Mutating a nanobody against a carboxymuconolactone decarboxylase-like protein

The target is a carboxymuconolactone decarboxylase-like domain-containing protein: MHSERFITGQKMLQQVDGKGGDAVIESLQDIAPDFARYLIEFPFGDIYSRPGLDLRSREIATVAALTALGNATPQLKVHIAAARHVGLTQEEIIEVIMQMAVYAGFPAALNGLFAAKEVFATR

The starting nanobody, numbered sequentially like the target, is: QVQLQESGGGLVQPGGSLRLSCAASGDTSGVDLWGWYRQAPGHQRELVAVKTAGPVTDYTESVKGRFTISRDNARKMVYLQMNSLKPEDTAVYYCNALEFRPPDSDEPDIHYWGQGTQVTVSS

Modelled complex:
Amino acid sequence: MHSERFITGQKMLQQVDGKGGDAVIESLQDIAPDFARYLIEFPFGDIYSRPGLDLRSREIATVAALTALGNATPQLKVHIAAARHVGLTQEEIIEVIMQMAVYAGFPAALNGLFAAKEVFATR
Amino acid sequence: QVQLQESGGGLVQPGGSLRLSCAASGDTSGVDLWGWYRQAPGHQRELVAVKTAGPVTDYTESVKGRFTISRDNARKMVYLQMNSLKPEDTAVYYCNALEFRPPDSDEPDIHYWGQGTQVTVSS
């Protein structure tokens, strides 16, 4: 049922991003309200809510994937902040991003490190 | 402590409209989701519409496009605008406020309920 996925997703979103962490989703209400709902229901309601991996590990994987992708810097910044929220230290986040130089090359890793630097500066 | 009081139910012909109101009192600052549920005779209570503290909403499929949930934060009011009503919408409608517990808490999430308001759609 759509509503149960939505409630589960909203709860998970708060656990990952904090109480103010849905501002990006809220900004989509004027142009893509259905997509904002999908972003709550599927990533958070269906995937992140699965019990097989804890939130710390999920954010490590997400930061790694977005760094390696190389073209999703706004979303990488969101998930660097989320990684801190779920308990990763700045040092751990830097290690995850540096490791991506091995698999995605230095340009992607450097862009990721600059994104992390920006997030860490905003507190 | 959140207290909820519904109003606006009644008897209406198919195709008609009703607007339900829910007055909230007490400390609402912790409420994460506002919602409307309904219960028809012989059925379980089902979620009809849900809204975050921000603008994101979701609806059960049978009411999508016909019902709209909205909120007036200044007046602590939640509304359900019900258009194009059908006999299958006949039910007691309940206002709900949901407060999530922290992720490391053993306590269940908190639901606050109103007393309900009857909506009857008959030809």

Every structure and binding outcome here is computed, and none has been measured.

The first candidate carries G54E, P55V and F100W. In the binder's CDR2, Gly54 grazes target Glu26 and Pro55 rests against target Glu26 and Gln29, while Phe100 in CDR3 lies on target Gln10, Lys11 and Gln14. The modelled interface deteriorates sharply, so the starting sequence remains the working design. No reliable complex emerges, though charge repulsion near target Glu26 and crowding by tryptophan are both plausible causes.

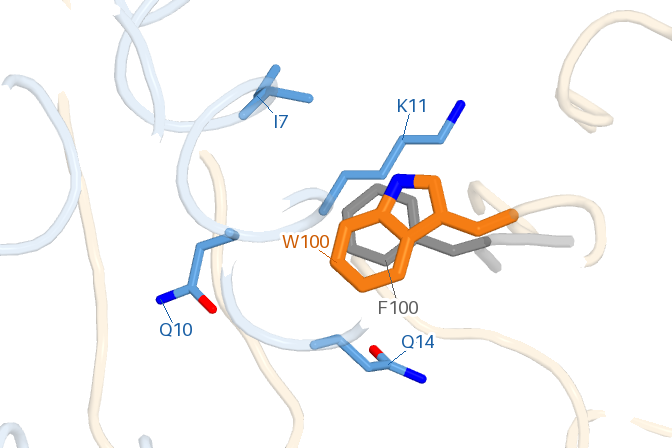
F100W beside target Ile7, Gln10, Lys11 and Gln14, with the old side chain gray, the new one orange and target residues blue. The close-ups each come from a single predicted structure, whose polar contacts are dashed; the text goes by what most predictions agree on, which may be fewer bonds.

Next come D32G, L33F and V56L. In CDR1, Asp32 hydrogen-bonds to target Gln14 and forms a salt bridge with target Lys19, and Leu33 touches target Ile7 and Gln10. Binder Val56 sits against target Phe6, Gln29 and Ile40. This candidate comes out far behind in the prediction and is dropped. Its placement is uncertain, but glycine cannot supply the aspartate's polar contacts, and the larger residues may fit poorly.

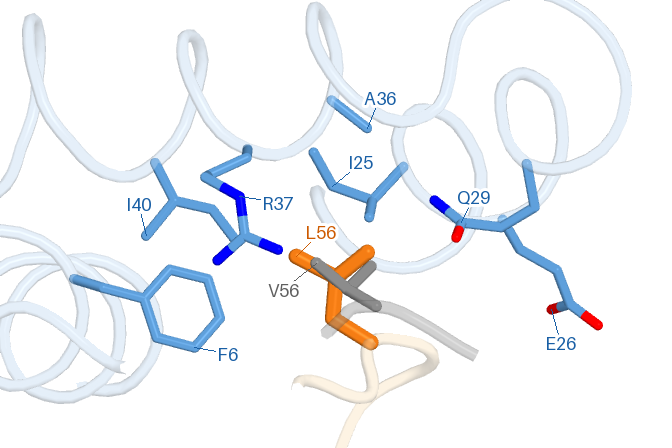
V56L among target Phe6, Ile25, Gln29 and Ile40.

Another candidate pairs D58S with P103L. Binder Asp58 touches target Phe6 and forms a salt bridge with target Arg37, but also lies near the like-charged target Glu41. Binder Pro103 touches target Gln15. The pair is predicted to bind more tightly and becomes the working design. Ser58 keeps the Phe6 contact, Leu103 reaches target Lys11, Met12 and Gln15, and the backbone of binder Arg101 gains a hydrogen bond to Lys11. Relief of repulsion, broader CDR3 contact or both may outweigh the lost salt bridge.

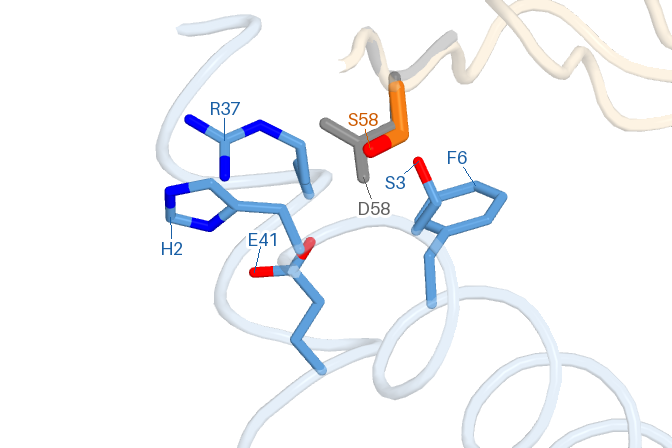
D58S near target Phe6, Arg37 and Glu41.

V56L now accompanies the reversions S58D and L103P. Binder Val56 contacts target Phe6, Ala36 and Ile40, Ser58 meets Phe6, and Leu103 spans target Lys11, Met12 and Gln15. The calculation strongly disfavors the set, and it is discarded. Leu56 trades Phe6 and Ala36 for target Ile25 and Gln29, Asp58 again neighbors target Glu41, and binder Arg101 loses its hydrogen bond. Leucine's shape may suit this surface less well than valine's, although the reversions could share the blame.

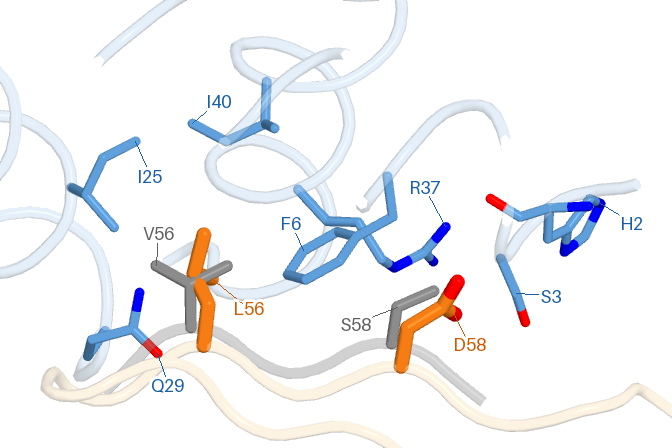
V56L and S58D with target Phe6, Ile25, Gln29, Arg37 and Ile40.

The following mutations are G30D, P55G and D106E. Binder Gly30 skims target Lys19, Pro55 leans on target Glu26 and Gln29, and Asp106 has no lasting contact. The modelled interface improves, and all three enter the working design. Asp30 and Gly55 only brush Lys19 and Gln29, respectively, and Glu106 stays clear of the target, so these contacts do not explain the gain. An acid near Lys19 or a more flexible CDR2 might help.

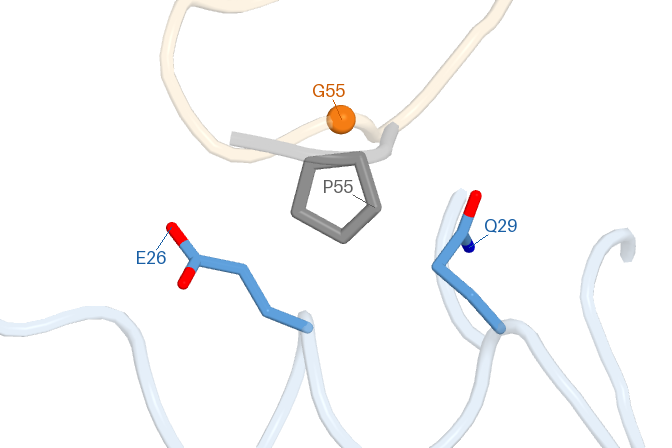
P55G next to target Glu26 and Gln29.

V56W, T57Y and L103H each introduce an aromatic ring. Binder Val56 now nestles among target Phe6, Glu26, Gln29, Ala36, Arg37 and Ile40, Thr57 lightly meets Phe6, Gln29 and Arg37, and Leu103 covers target Lys11, Met12 and Gln15. By the model, this candidate is much less likely to bind, and it is set aside. Trp56 gains target Ile25 but loses Glu26 and Arg37, Tyr57 remains peripheral, and His103 loses Lys11. The rings may be too bulky to let CDR2 settle.

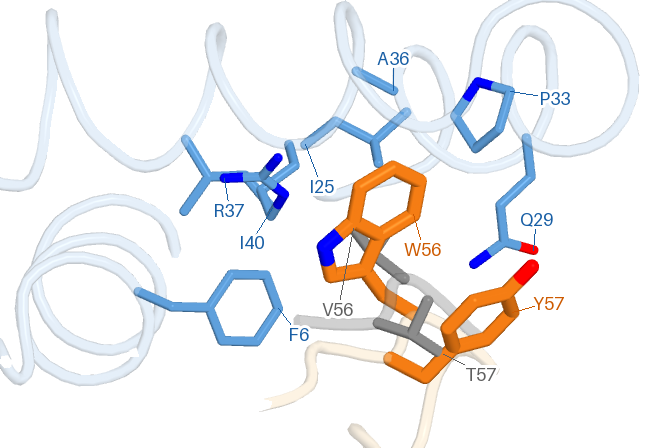
V56W and T57Y beside target Phe6, Ile25, Gln29, Ala36 and Ile40.

P102Q and D109Y both alter CDR3, where Pro102 grazes target Lys11 and Asp109 forms a salt bridge with it. Predicted binding is far weaker, leaving the working design unchanged. The model cannot place this binder with confidence. Tyrosine cannot replace the charge pairing, and removing proline may loosen the loop.

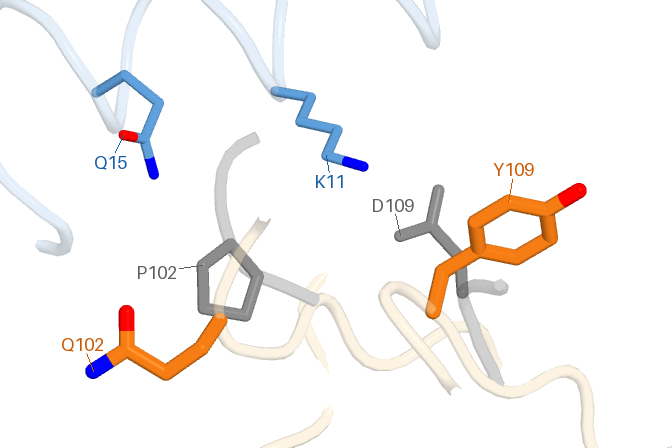
D109Y and P102Q, overlaid on the earlier pose, near target Lys11 and Gln15.

T57E and D109L replace the binder threonine that skims target Phe6, Gln29 and Arg37, and the aspartate paired with target Lys11. The candidate falls far behind in the prediction and is not kept. Again no dependable pose appears. Two different replacements of Asp109 suggest that its charge matters, though neither is tested alone.

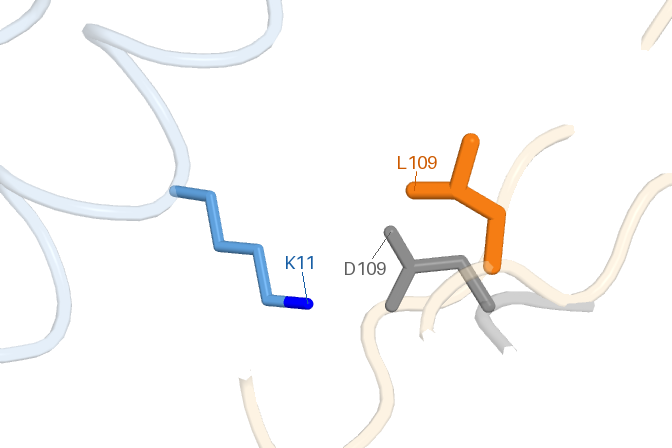
D109L, overlaid on the earlier pose, beside target Lys11.

The next pair is D32W and F100Q. Binder Asp32 links target Gln14 and Lys19, while Phe100 spreads across target Ile7, Gln10, Lys11 and Gln14. The calculation heavily disfavors the pair, which is dropped. The binding geometry is unresolved, but the likely costs are a missing salt bridge and the loss of a flat ring that covers the nonpolar parts of helical side chains.

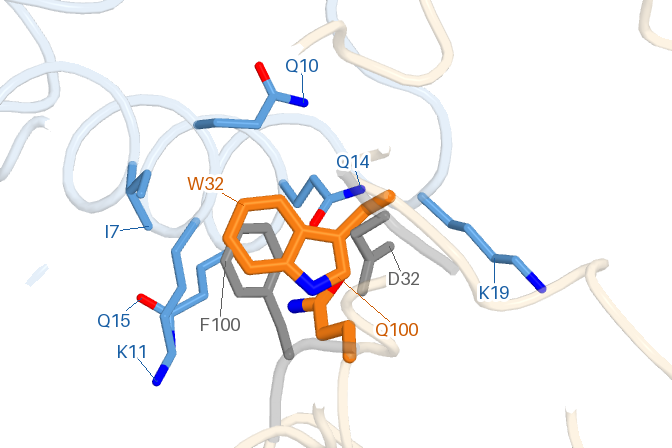
F100Q and D32W with target Ile7, Gln10, Lys11, Gln14 and Lys19.

D32Y and T52W change that same binder aspartate, the partner of target Gln14 and Lys19, and a CDR2 threonine lying against target Phe6 and Gln10. The model finds binding far less likely, so the working design stands. With no trustworthy complex to inspect, the inference is that tyrosine forfeits the charge pairing and tryptophan may overfill the threonine's space.

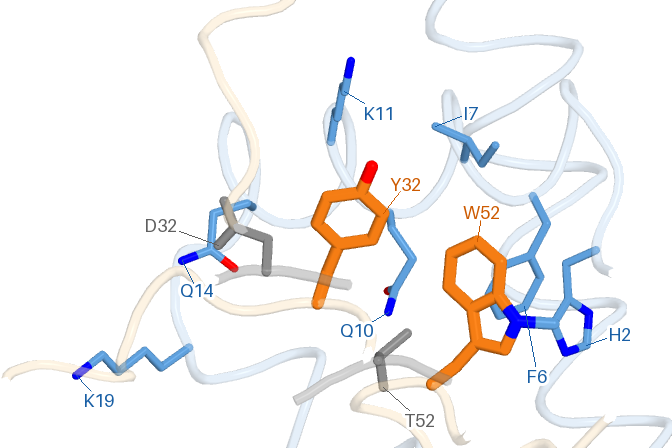
T52W and D32Y near target Phe6, Gln10, Gln14 and Lys19.

F100G and L103N remove the binder's ring from target Ile7, Gln10, Lys11 and Gln14, and its leucine from target Lys11, Met12 and Gln15. The modelled interface deteriorates greatly, and neither is kept. Gly100 makes no sustained contact, and Asn103 hydrogen-bonds to target His85 instead. Binder Asp32 gains Gln10 but loses its salt bridge to target Lys19, and binder Arg101 loses its hydrogen bond. New polar contacts apparently cannot make up for the lost packing and charge pairing.

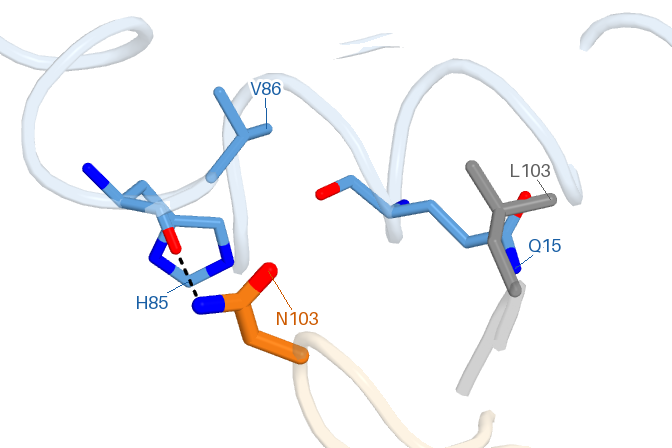
L103N, with the old binder overlaid on the new pose, near target Gln15, His85 and Val86.

V56I comes with L103D. Binder Val56 occupies the patch around target Phe6 and Ile40, and Leu103 lies along target Lys11, Met12 and Gln15. The prediction is essentially unchanged, and the working design is retained. Ile56 keeps valine's contacts and adds target Ile25, while the backbones of binder Gly54 and Ile56 hydrogen-bond to target Gln29. Asp103 hydrogen-bonds to Gln15, but binder Arg101 loses its bond to Lys11. Isoleucine may fit because it branches at the beta carbon like valine, though gains and losses could be cancelling.

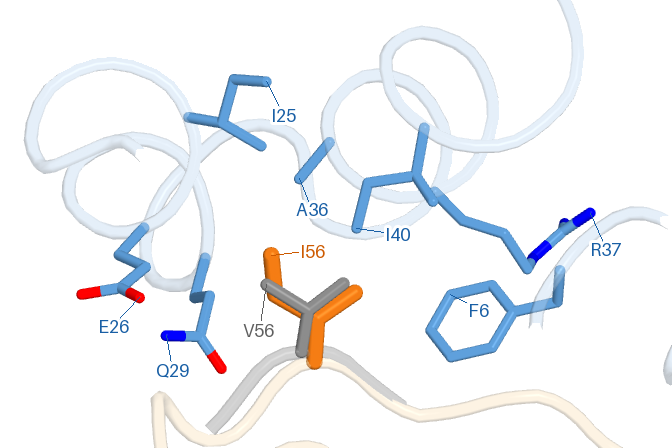
V56I among target Phe6, Ile25, Gln29, Ala36 and Ile40.

Another set combines A53K, V56L and L103P. Binder Ala53 has no persistent contact, Val56 fills the patch by target Phe6, and Leu103 meets target Lys11, Met12 and Gln15. This candidate is predicted to bind more weakly and is discarded. Lys53 finds no partner, Leu56 loses target Ala36 and Arg37, and Pro103 keeps only Gln15, with binder Arg101 losing its hydrogen bond. Leucine at 56 again looks an awkward fit, without being the proven cause.

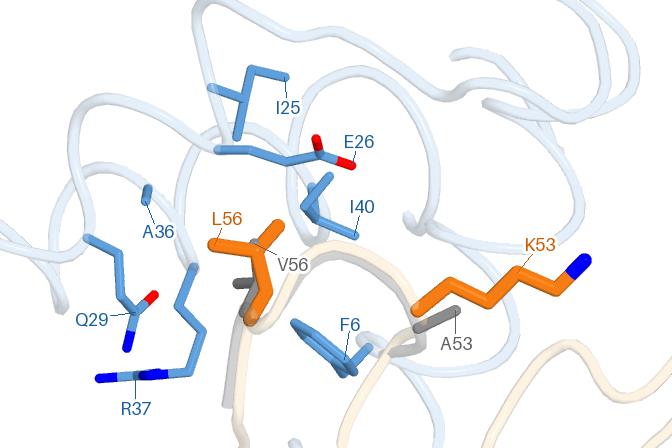
V56L and A53K with target Phe6, Gln29, Ala36, Arg37 and Ile40.

L33V and L103P replace binder leucines that touch target Ile7 and target Lys11, Met12 and Gln15, respectively. The pair comes out ahead in the prediction and is carried into the working design. Val33 only brushes target Gln10, Pro103 keeps just Gln15, and binder Arg101 loses its hydrogen bond, while binder Ser58 gains contact with target Arg37. The contacts offer little explanation, although a smaller residue at 33 might ease the fit. Leu103 is evidently dispensable here, which makes D58S a plausible source of the earlier gain.

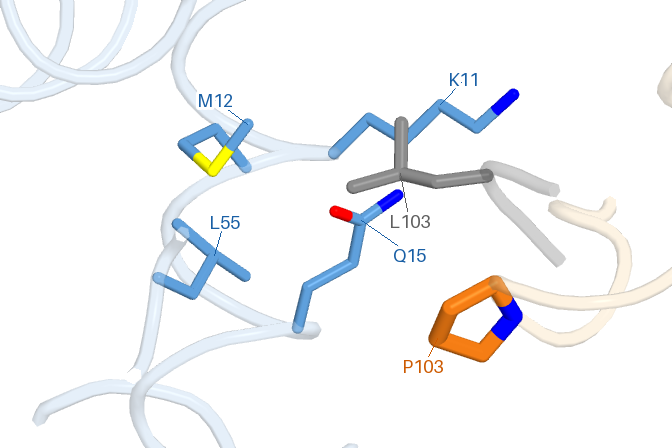
L103P beside target Lys11, Met12 and Gln15.

D32L, G54A and F100G follow. Binder Asp32 holds target Gln14 and Lys19, Gly54 skims target Glu26, and Phe100 covers target Ile7, Gln10, Lys11 and Gln14. The calculation disfavors them by a wide margin, and they are dropped. The binder shifts, with Leu32 on Gln10, Lys11 and Gln14, Ala54 on target Ile25, and Gly100 scarcely reaching Gln14. Binder Arg101 approaches the like-charged Lys11, Asp30 loses a backbone hydrogen bond to Lys19, and Val56 leaves target Glu26 and Gln29. The aspartate and the ring probably help fix the binder's orientation.

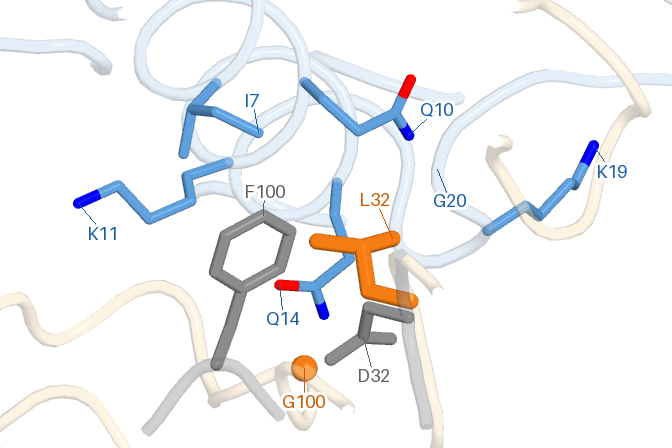
D32L and F100G near target Ile7, Gln10, Lys11, Gln14 and Lys19.

D32E and T57A lengthen the binder acid that joins target Gln14 and Lys19, and trim the threonine that grazes target Phe6, Gln29 and Arg37. The modelled interface deteriorates, so the working design stays. Ala57 keeps the same light contacts, but Glu32 merely touches Gln14, without the hydrogen bond or salt bridge. Binder Asp30 takes over the Lys19 salt bridge and loses its backbone bond there. Side-chain length therefore seems to matter at 32, as well as charge.

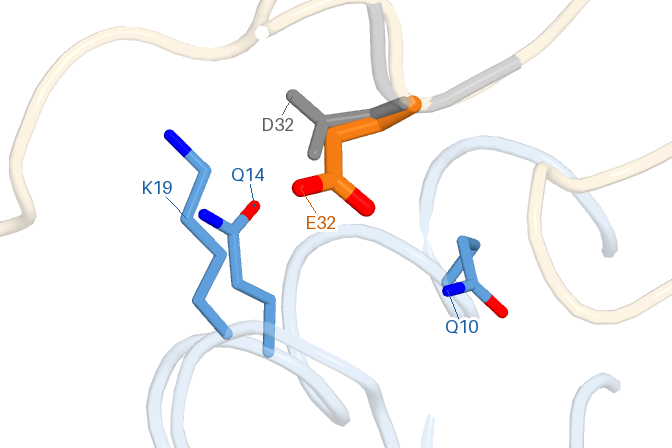
D32E beside target Gln10, Gln14 and Lys19.

The best design overall carries G30D, L33V, P55G, D58S and D106E. It has a confidently modelled interface and comes out far ahead of the start in the prediction.

Its sequence is: QVQLQESGGGLVQPGGSLRLSCAASGDTSDVDVWGWYRQAPGHQRELVAVKTAGGVTSYTESVKGRFTISRDNARKMVYLQMNSLKPEDTAVYYCNALEFRPPDSEEPDIHYWGQGTQVTVSS

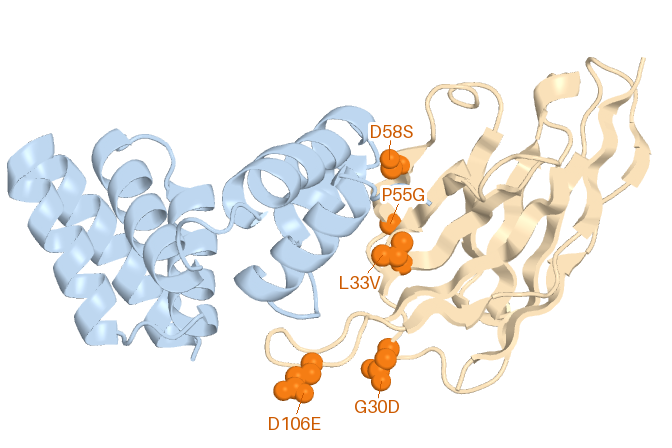
The final complex, with the target pale blue, the binder pale orange and side chains that differ from the start as orange spheres.

Against this target, the predictions favor a binder with phenylalanine at 100 across target Ile7, Gln10, Lys11 and Gln14, aspartate at 32 joining target Gln14 and Lys19, and aspartate at 109 paired with target Lys11. Around target Phe6, they favor compact binder residues: Val50, Thr52, valine or possibly isoleucine at 56, and neutral Ser58, which avoids placing an acid near target Glu41. Binder Asp30 beside target Lys19, Val33 and Gly55 belong to favored combinations, and position 103 accepts several side chains. Since mutations always come in groups, these individual preferences remain inferences. The calculations argue against replacing the binder's Asp32, Phe100 or Asp109, putting leucine at 56, or crowding CDR2 with large rings.